Reading the interface between a nanobody and succinate dehydrogenase

The nanobody covered a surface made of two helical stretches and a loop, where small hydrophobic side chains lay among arginines and other polar groups. That surface belonged to succinate dehydrogenase from Gemmobacter aquarius, and the sequence used may represent only one domain. All structures and outcomes here were predicted by computation, and none was checked in an experiment.

Target sequence: MRLILALTVLPFLAACSPEDVADKVGRRTAETVVQPVVGSGAATQCVVQNADAAEVQTLVRDVGTVAGSSTEALIRTIAARAPTQDCFRAAGIAAPVF

Starting nanobody sequence: EVQLVESGGGVVQPGGSLRLSCAASGSISDFLAMAWYRQAPGKQRELVALIIAGDITQSADSVKGRFTISRVNAKDTVYLQMNSLRPEDTALYYCYMLTDEDGTLFEYWGQGTLVTVSS

Folding the sequences together gives this model.
């Protein structure tokens, strides 16, 4: 008699969903917008990983071009967050000035 | 090496429609983003529409409701359906692609296809 208690494994399979892939792709795309503004790959990673999904979608709007003033303001907002500041410290970098 | 080939540009009357195509030629399995940009004489290049992997799309406010970006599954081809065309849509339309190839980002630009909306 096989037990139905194997349901606890199914939640881990959902973590590899198409939404997770789209989120990673969006964040990788956003790096191209953020890096020219903040000046380093480490700072870019910190900013992008601490952006929420709606913010990532706003950032990717500037792909292939120079970030506008509203996009720079969004990057400043994300960079000022405590988790982003913690990320800069953990990476051994100064908070970017821009 | 990737080359982007645009097609579908031409002359159309105001209120008309065109569909632009952009195909990637070369050995490319995936992309991060593809987009259409346009540049009118004397103006800066501007984003028209963007699609990222996972089929998330955005459009510039000036074309929202009139232009639709789409992609053919299993191919690196994107389309721009342009409806209700206006004279101010006259521009050279460029295809853009961003890839991540083994951790390195590459940007590719097409040569452009001309769209003329004349009364």
């Amino acid at each position: 008699m096989r037990l139905i208690l194997a349901l606890t494994v199914l939640p881990f399979l959902a973590a590899c969903s198409p939404e997770d892939v789209a989120d990673k792709v969006g964040r990788r795309t956003a790096e191209t917008v953020v890096q020219p503004v903040v000046g380093s790959g480490a700072a870019t990673q910190c900013v992008v990983q601490n952006a929420d999904a709606a913010e990532v979608q706003t950032l990717v709007r500037d792909v292939g071009t120079v970030a506008g003033s509203s996009t720079e303001a969004l990057i400043r907002t994300i960079a000022a967050r405590a988790p982003t500041q913690d990320c800069f410290r953990a990476a051994g970098i100064a908070a970017p000035v821009f | 090496e990737v080359q982007l080939v645009e097609s579908g540009g031409g002359v159309v009357q105001p209120g008309g429609s065109l569909r632009l195509s952009c195909a990637a030629s070369g050995s490319i399995s995936d992309f991060l983003a593809m987009a259409w940009y346009r540049q009118a004489p004397g103006k800066q290049r501007e984003l028209v529409a963007l699609i990222i992997a996972g089929d998330i799309t955005q459009s510039a406010d000036s074309v929202k409701g009139r232009f639709t970006i789409s992609r053919v599954n299993a191919k690196d081809t994107v389309y721009l359906q342009m409806n209700s065309l206006r004279p101010e849509d006259t521009a050279l339309y460029y295809c853009y692609m961003l890839t991540d190839e083994d951790g390195t980002l590459f940007e590719y630009w097409g040569q452009g296809t001309l769209v003329t909306v004349s009364s």

Residues were numbered sequentially along each chain, without an antibody numbering scheme. The target's first stretch ran from A22 to T32 and the second from Q57 to D62, followed by the loop V63 to T65. Each mutant was made from the best design so far, the current lead, and compared with it.

The first mutant, Y96Q, was predicted to bind far more weakly. The binder's Y96, in CDR3, had packed against V63 and G64 in the target's loop. The mutant could not be placed reliably on the target, so its contacts were unknown, but flexible, polar glutamine probably made a poor substitute for a broad aromatic face.

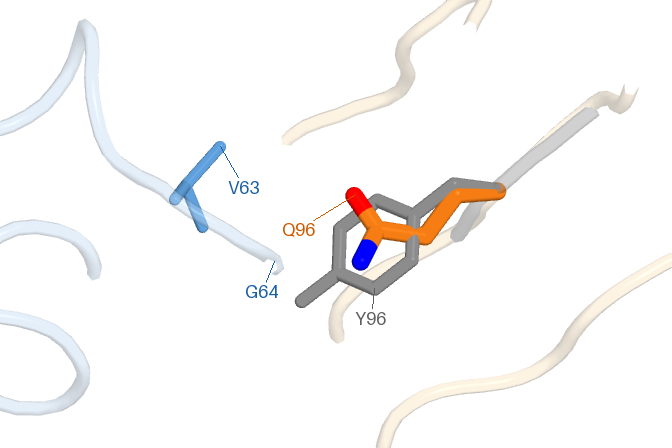
Y96Q overlaid on the earlier pose near target V63 and G64, with the old side chain gray, the new one orange and target residues blue, as in all close-ups. Each close-up shows one of several predicted models, with close polar atoms joined by dashes; only those that persist from model to model count as bonds in the text.

With I56F, in CDR2, predicted affinity stayed about the same. Isoleucine had rested on the target's A22, whereas phenylalanine only grazed the target's Q57. The binder's Q58 also stopped packing against target R61. Neither loss carried an evident cost, and the starting design remained the current lead.

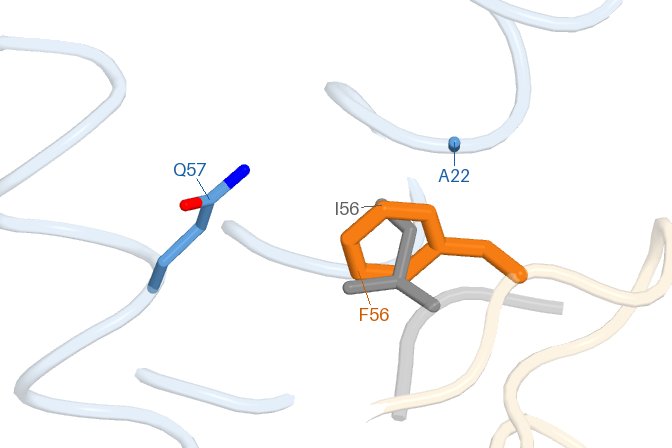
I56F with target A22 and Q57.

L50I, also in CDR2, ranked lower. The binder's leucine had packed on the target's V60, and no dependable pose emerged for the mutant. Isoleucine is equally hydrophobic but branches closer to the backbone, so shape probably mattered here.

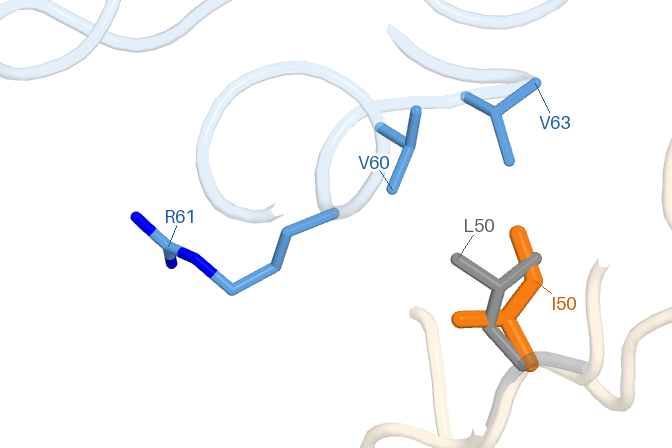
L50I overlaid on the earlier pose near target V60, R61 and V63.

Q58E was expected to be a much weaker binder. This CDR2 glutamine had hydrogen-bonded to the backbone of target Q57 and lain against R61. Glutamate might seem a natural partner for that arginine, but it cannot donate a hydrogen bond as an amide can. That was a plausible cause, although the mutant's placement was too uncertain to confirm it.

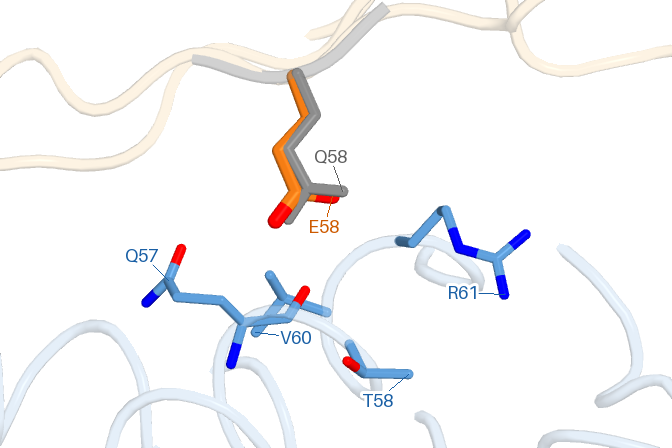
Q58E overlaid on the earlier pose near target Q57, T58, V60 and R61.

D100N, in CDR3, made the modelled interaction far weaker. The binder's aspartate had formed a salt bridge with the target's R28. No trustworthy pose was found for the mutant, but asparagine keeps roughly the same shape without the charge, which pointed to the charge as the important feature.

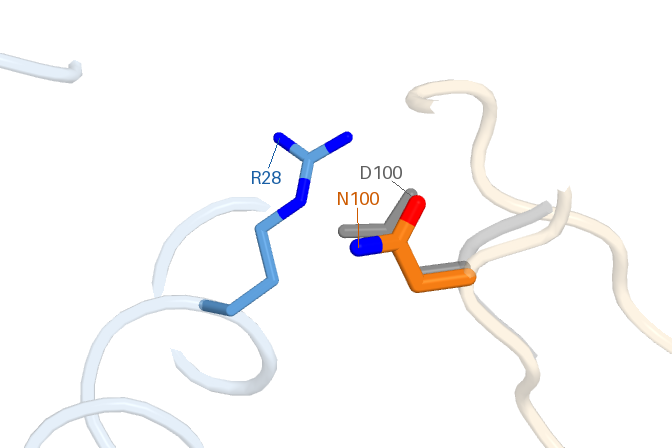
D100N overlaid on the earlier pose near target R28.

L105F was predicted to bind far more tightly. The CDR3 leucine had packed against the target's R28 and T32, and phenylalanine kept those contacts while also reaching E31. Charged residues have hydrocarbon stems that a ring can lie against, so the gain probably came from covering more of the helix. This mutant became the current lead.

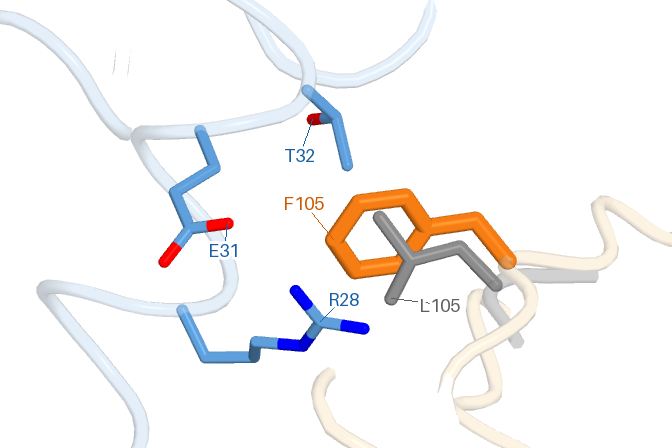
L105F with target R28, E31 and T32.

Predicted affinity fell with Q58M. In the current lead, the binder's Q58 hydrogen-bonded to target Q57, including its backbone, and to R61. Methionine packed against Q57, V60 and R61 but formed none of those bonds. Together with the glutamate result, this suggested that the site favored a neutral amide.

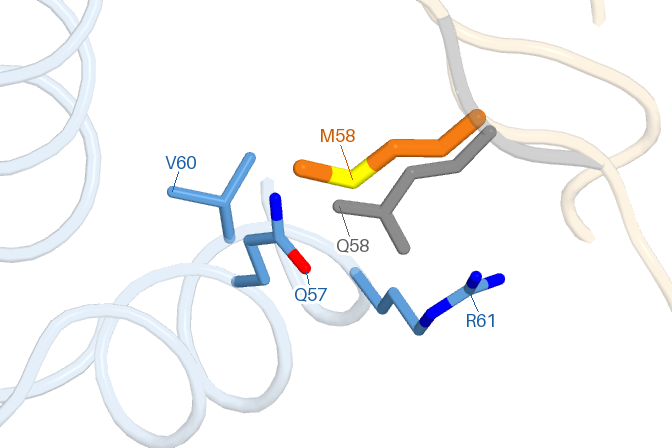
Q58M with target Q57, V60 and R61.

F105K ranked lower. Lysine formed a salt bridge with the target's E31 and still packed on T32, but gave up the ring's contact with R28. Nearby, the binder's D100 gained packing against R28, while its G103 lost a backbone hydrogen bond to that arginine. An exposed salt bridge competes with water, and this one apparently did not repay the losses.

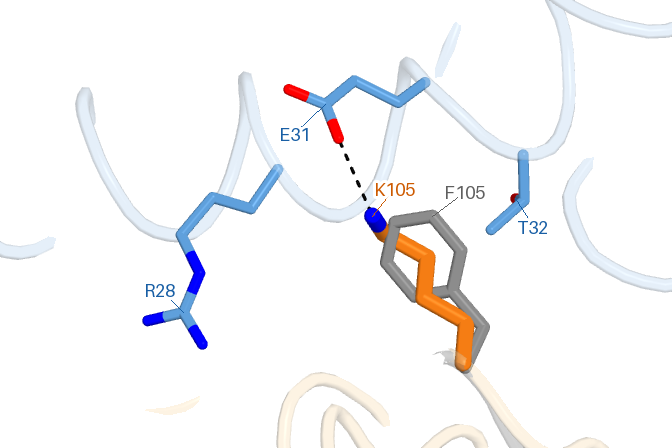
F105K with target R28, E31 and T32.

The modelled interaction got stronger with I52L, in CDR2. Isoleucine had only brushed the target's A22, V25, G26, Q57 and V60, whereas leucine settled against T29. Moving the branch outward probably turned loose proximity into a snug fit. The new current lead carried both L105F and I52L.

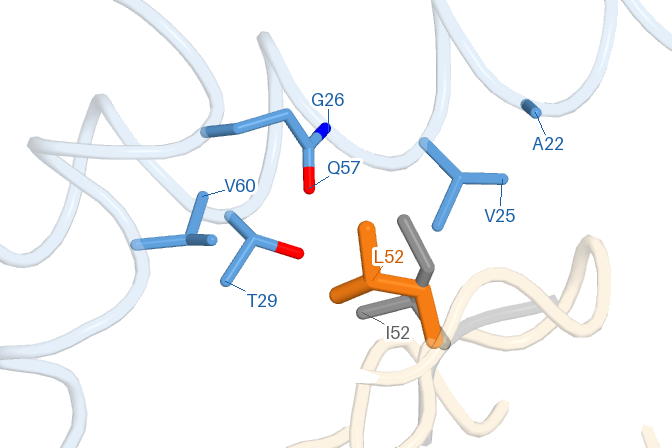
I52L with target A22, V25, G26, T29, Q57 and V60.

G103E left predicted affinity essentially unchanged. The backbone of this CDR3 glycine had hydrogen-bonded to the target's R28, and glutamate replaced that bond with a salt bridge to the same residue. The exchange seemed to be an even one, and the mutation was not kept.

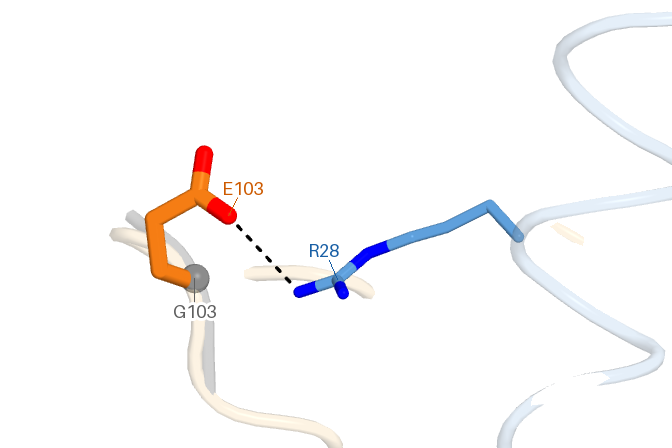
G103E with target R28.

L32K, in CDR1, was expected to be a far weaker binder. In the current lead, the binder's leucine packed against the target's R28. The mutant had no well-defined position on the target, but lysine would have removed a hydrophobic contact and brought a positive charge close to the arginine, both likely penalties.

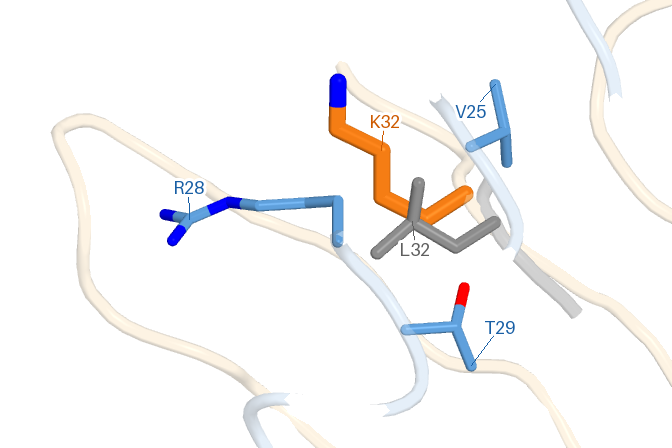
L32K with target V25, R28 and T29.

G103N ranked about level with the current lead and was set aside. The binder's backbone hydrogen bond to target R28 disappeared, and asparagine made only glancing contact there. That bond therefore seemed dispensable, even without a salt bridge in its place.

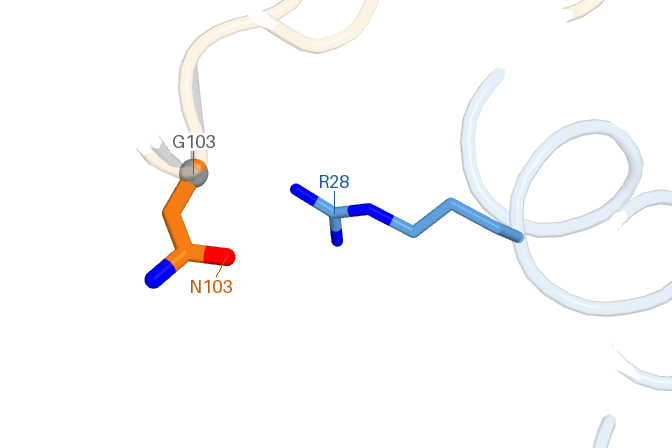
G103N with target R28.

Predicted affinity fell sharply with D100L. The binder's aspartate both packed against the target's R28 and paired with its charge. Leucine could offer only packing, and the mutant's pose was again unreliable. Polar and hydrophobic replacements had now fared alike, strengthening the inference that this position needed a negative charge.

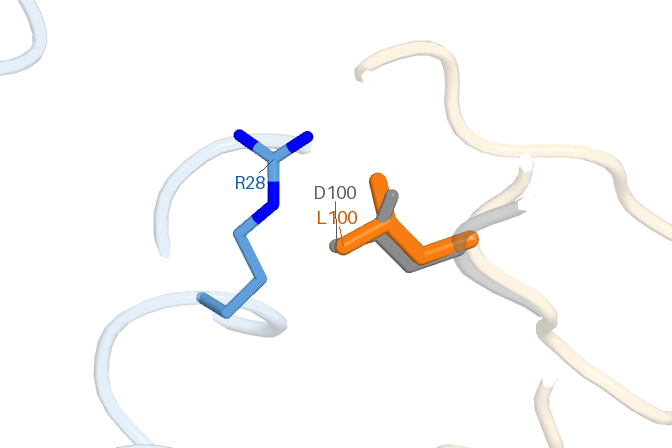
D100L overlaid on the earlier pose near target R28.

I56T was predicted to bind about as tightly as the current lead. The binder's packing on target A22 faded to light contact with A22 and Q57. Since a large ring and a small polar group were both tolerated, this position probably contributed little. Isoleucine stayed.

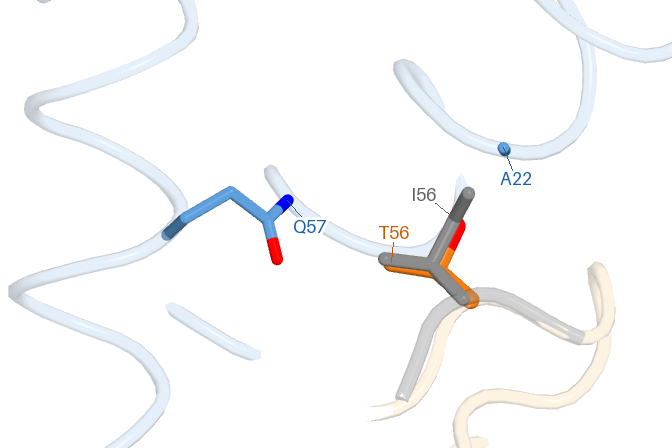
I56T with target A22 and Q57.

F105L, a return to the starting residue, made the modelled interaction weaker. The binder's leucine still packed on the target's R28 and T32 but no longer reached E31. The ring's advantage thus held with L52 present, and phenylalanine was retained.

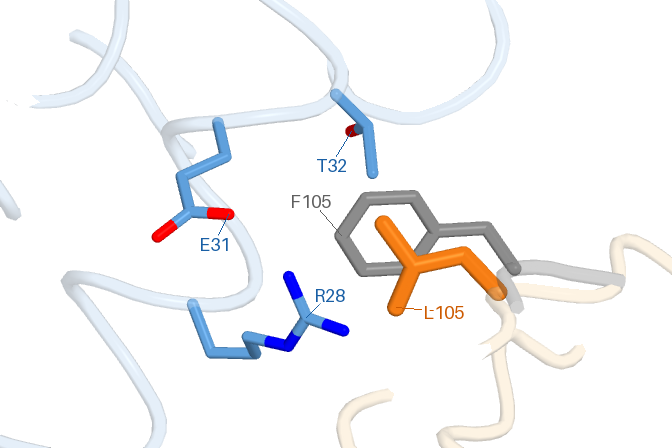
F105L with target R28, E31 and T32.

T104S, in CDR3, had no appreciable effect on predicted affinity. Threonine and serine alike only skimmed the target's R28, so the missing methyl group probably had little role at the interface. The current lead stood.

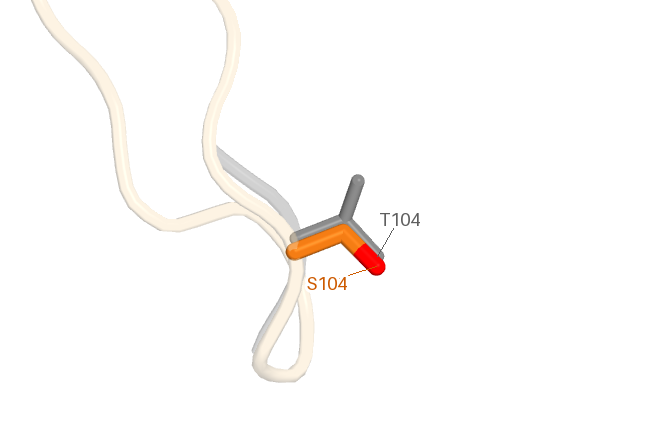
T104S, with no target residue close enough to be drawn.

L52V was predicted to bind much more weakly. The binder's shorter valine packed against the target's V25 and lost the contact with T29. Both valine and isoleucine branch next to the backbone, and neither packed on T29, which suggested that leucine's shape and reach set it apart.

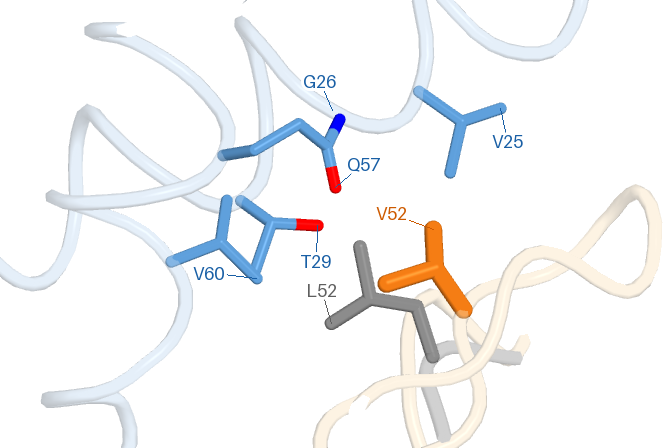
L52V with target V25, G26, T29, Q57 and V60.

S59M, in CDR2, ranked about the same and was not adopted. Serine had lain just within reach of the target's R61, and methionine made no lasting contact with the target. The added hydrophobic bulk apparently found nothing to pack against.

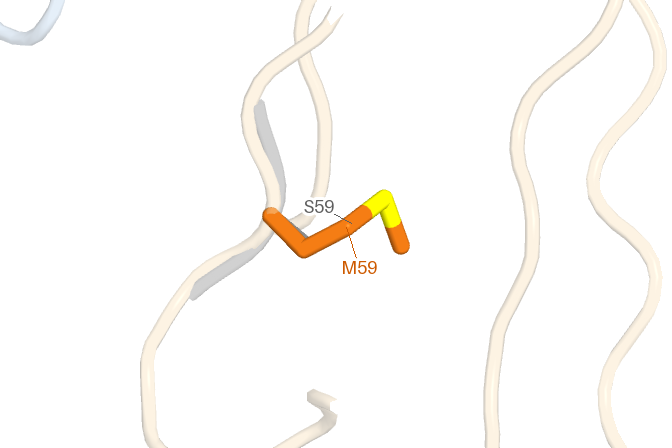
S59M, with no target residue close enough to be drawn.

The best design overall carried I52L and L105F. It ranked far higher than the starting nanobody, and its interface was predicted with confidence.

Final nanobody sequence: EVQLVESGGGVVQPGGSLRLSCAASGSISDFLAMAWYRQAPGKQRELVALILAGDITQSADSVKGRFTISRVNAKDTVYLQMNSLRPEDTALYYCYMLTDEDGTFFEYWGQGTLVTVSS

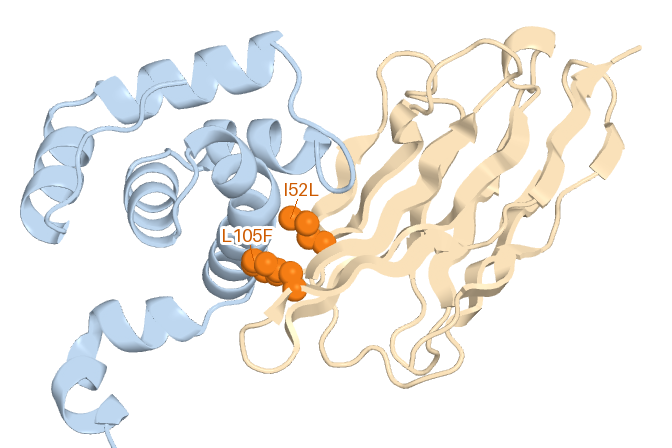
The final complex, with the target pale blue, the binder pale orange and the side chains that differ from the start as orange spheres.

On the target's first helical stretch, the predictions favored surrounding R28 with a negative charge at binder position 100, a hydrophobic leucine at 32 and an aromatic ring at 105 that also covered E31 and T32. Leucine at 52 suited target T29. Along the second stretch and loop, they favored binder leucine at 50 against V60, glutamine at 58 bonding to Q57 and R61, and tyrosine at 96 over V63 and G64. The binder's A53 and L98 and its framework residues Y37, L47 and W109 also made contacts but were never varied, while positions 56, 59, 103 and 104 tolerated the mutations tried.

The changes to avoid, by these predictions, were neutralizing D100, putting lysine at 32 or 105, replacing the amide at 58, losing the rings at 96 or 105, and using side chains that branch next to the backbone at 50 or 52. The modelled gains came from better-fitting hydrophobic side chains, and neither added salt bridge brought an improvement.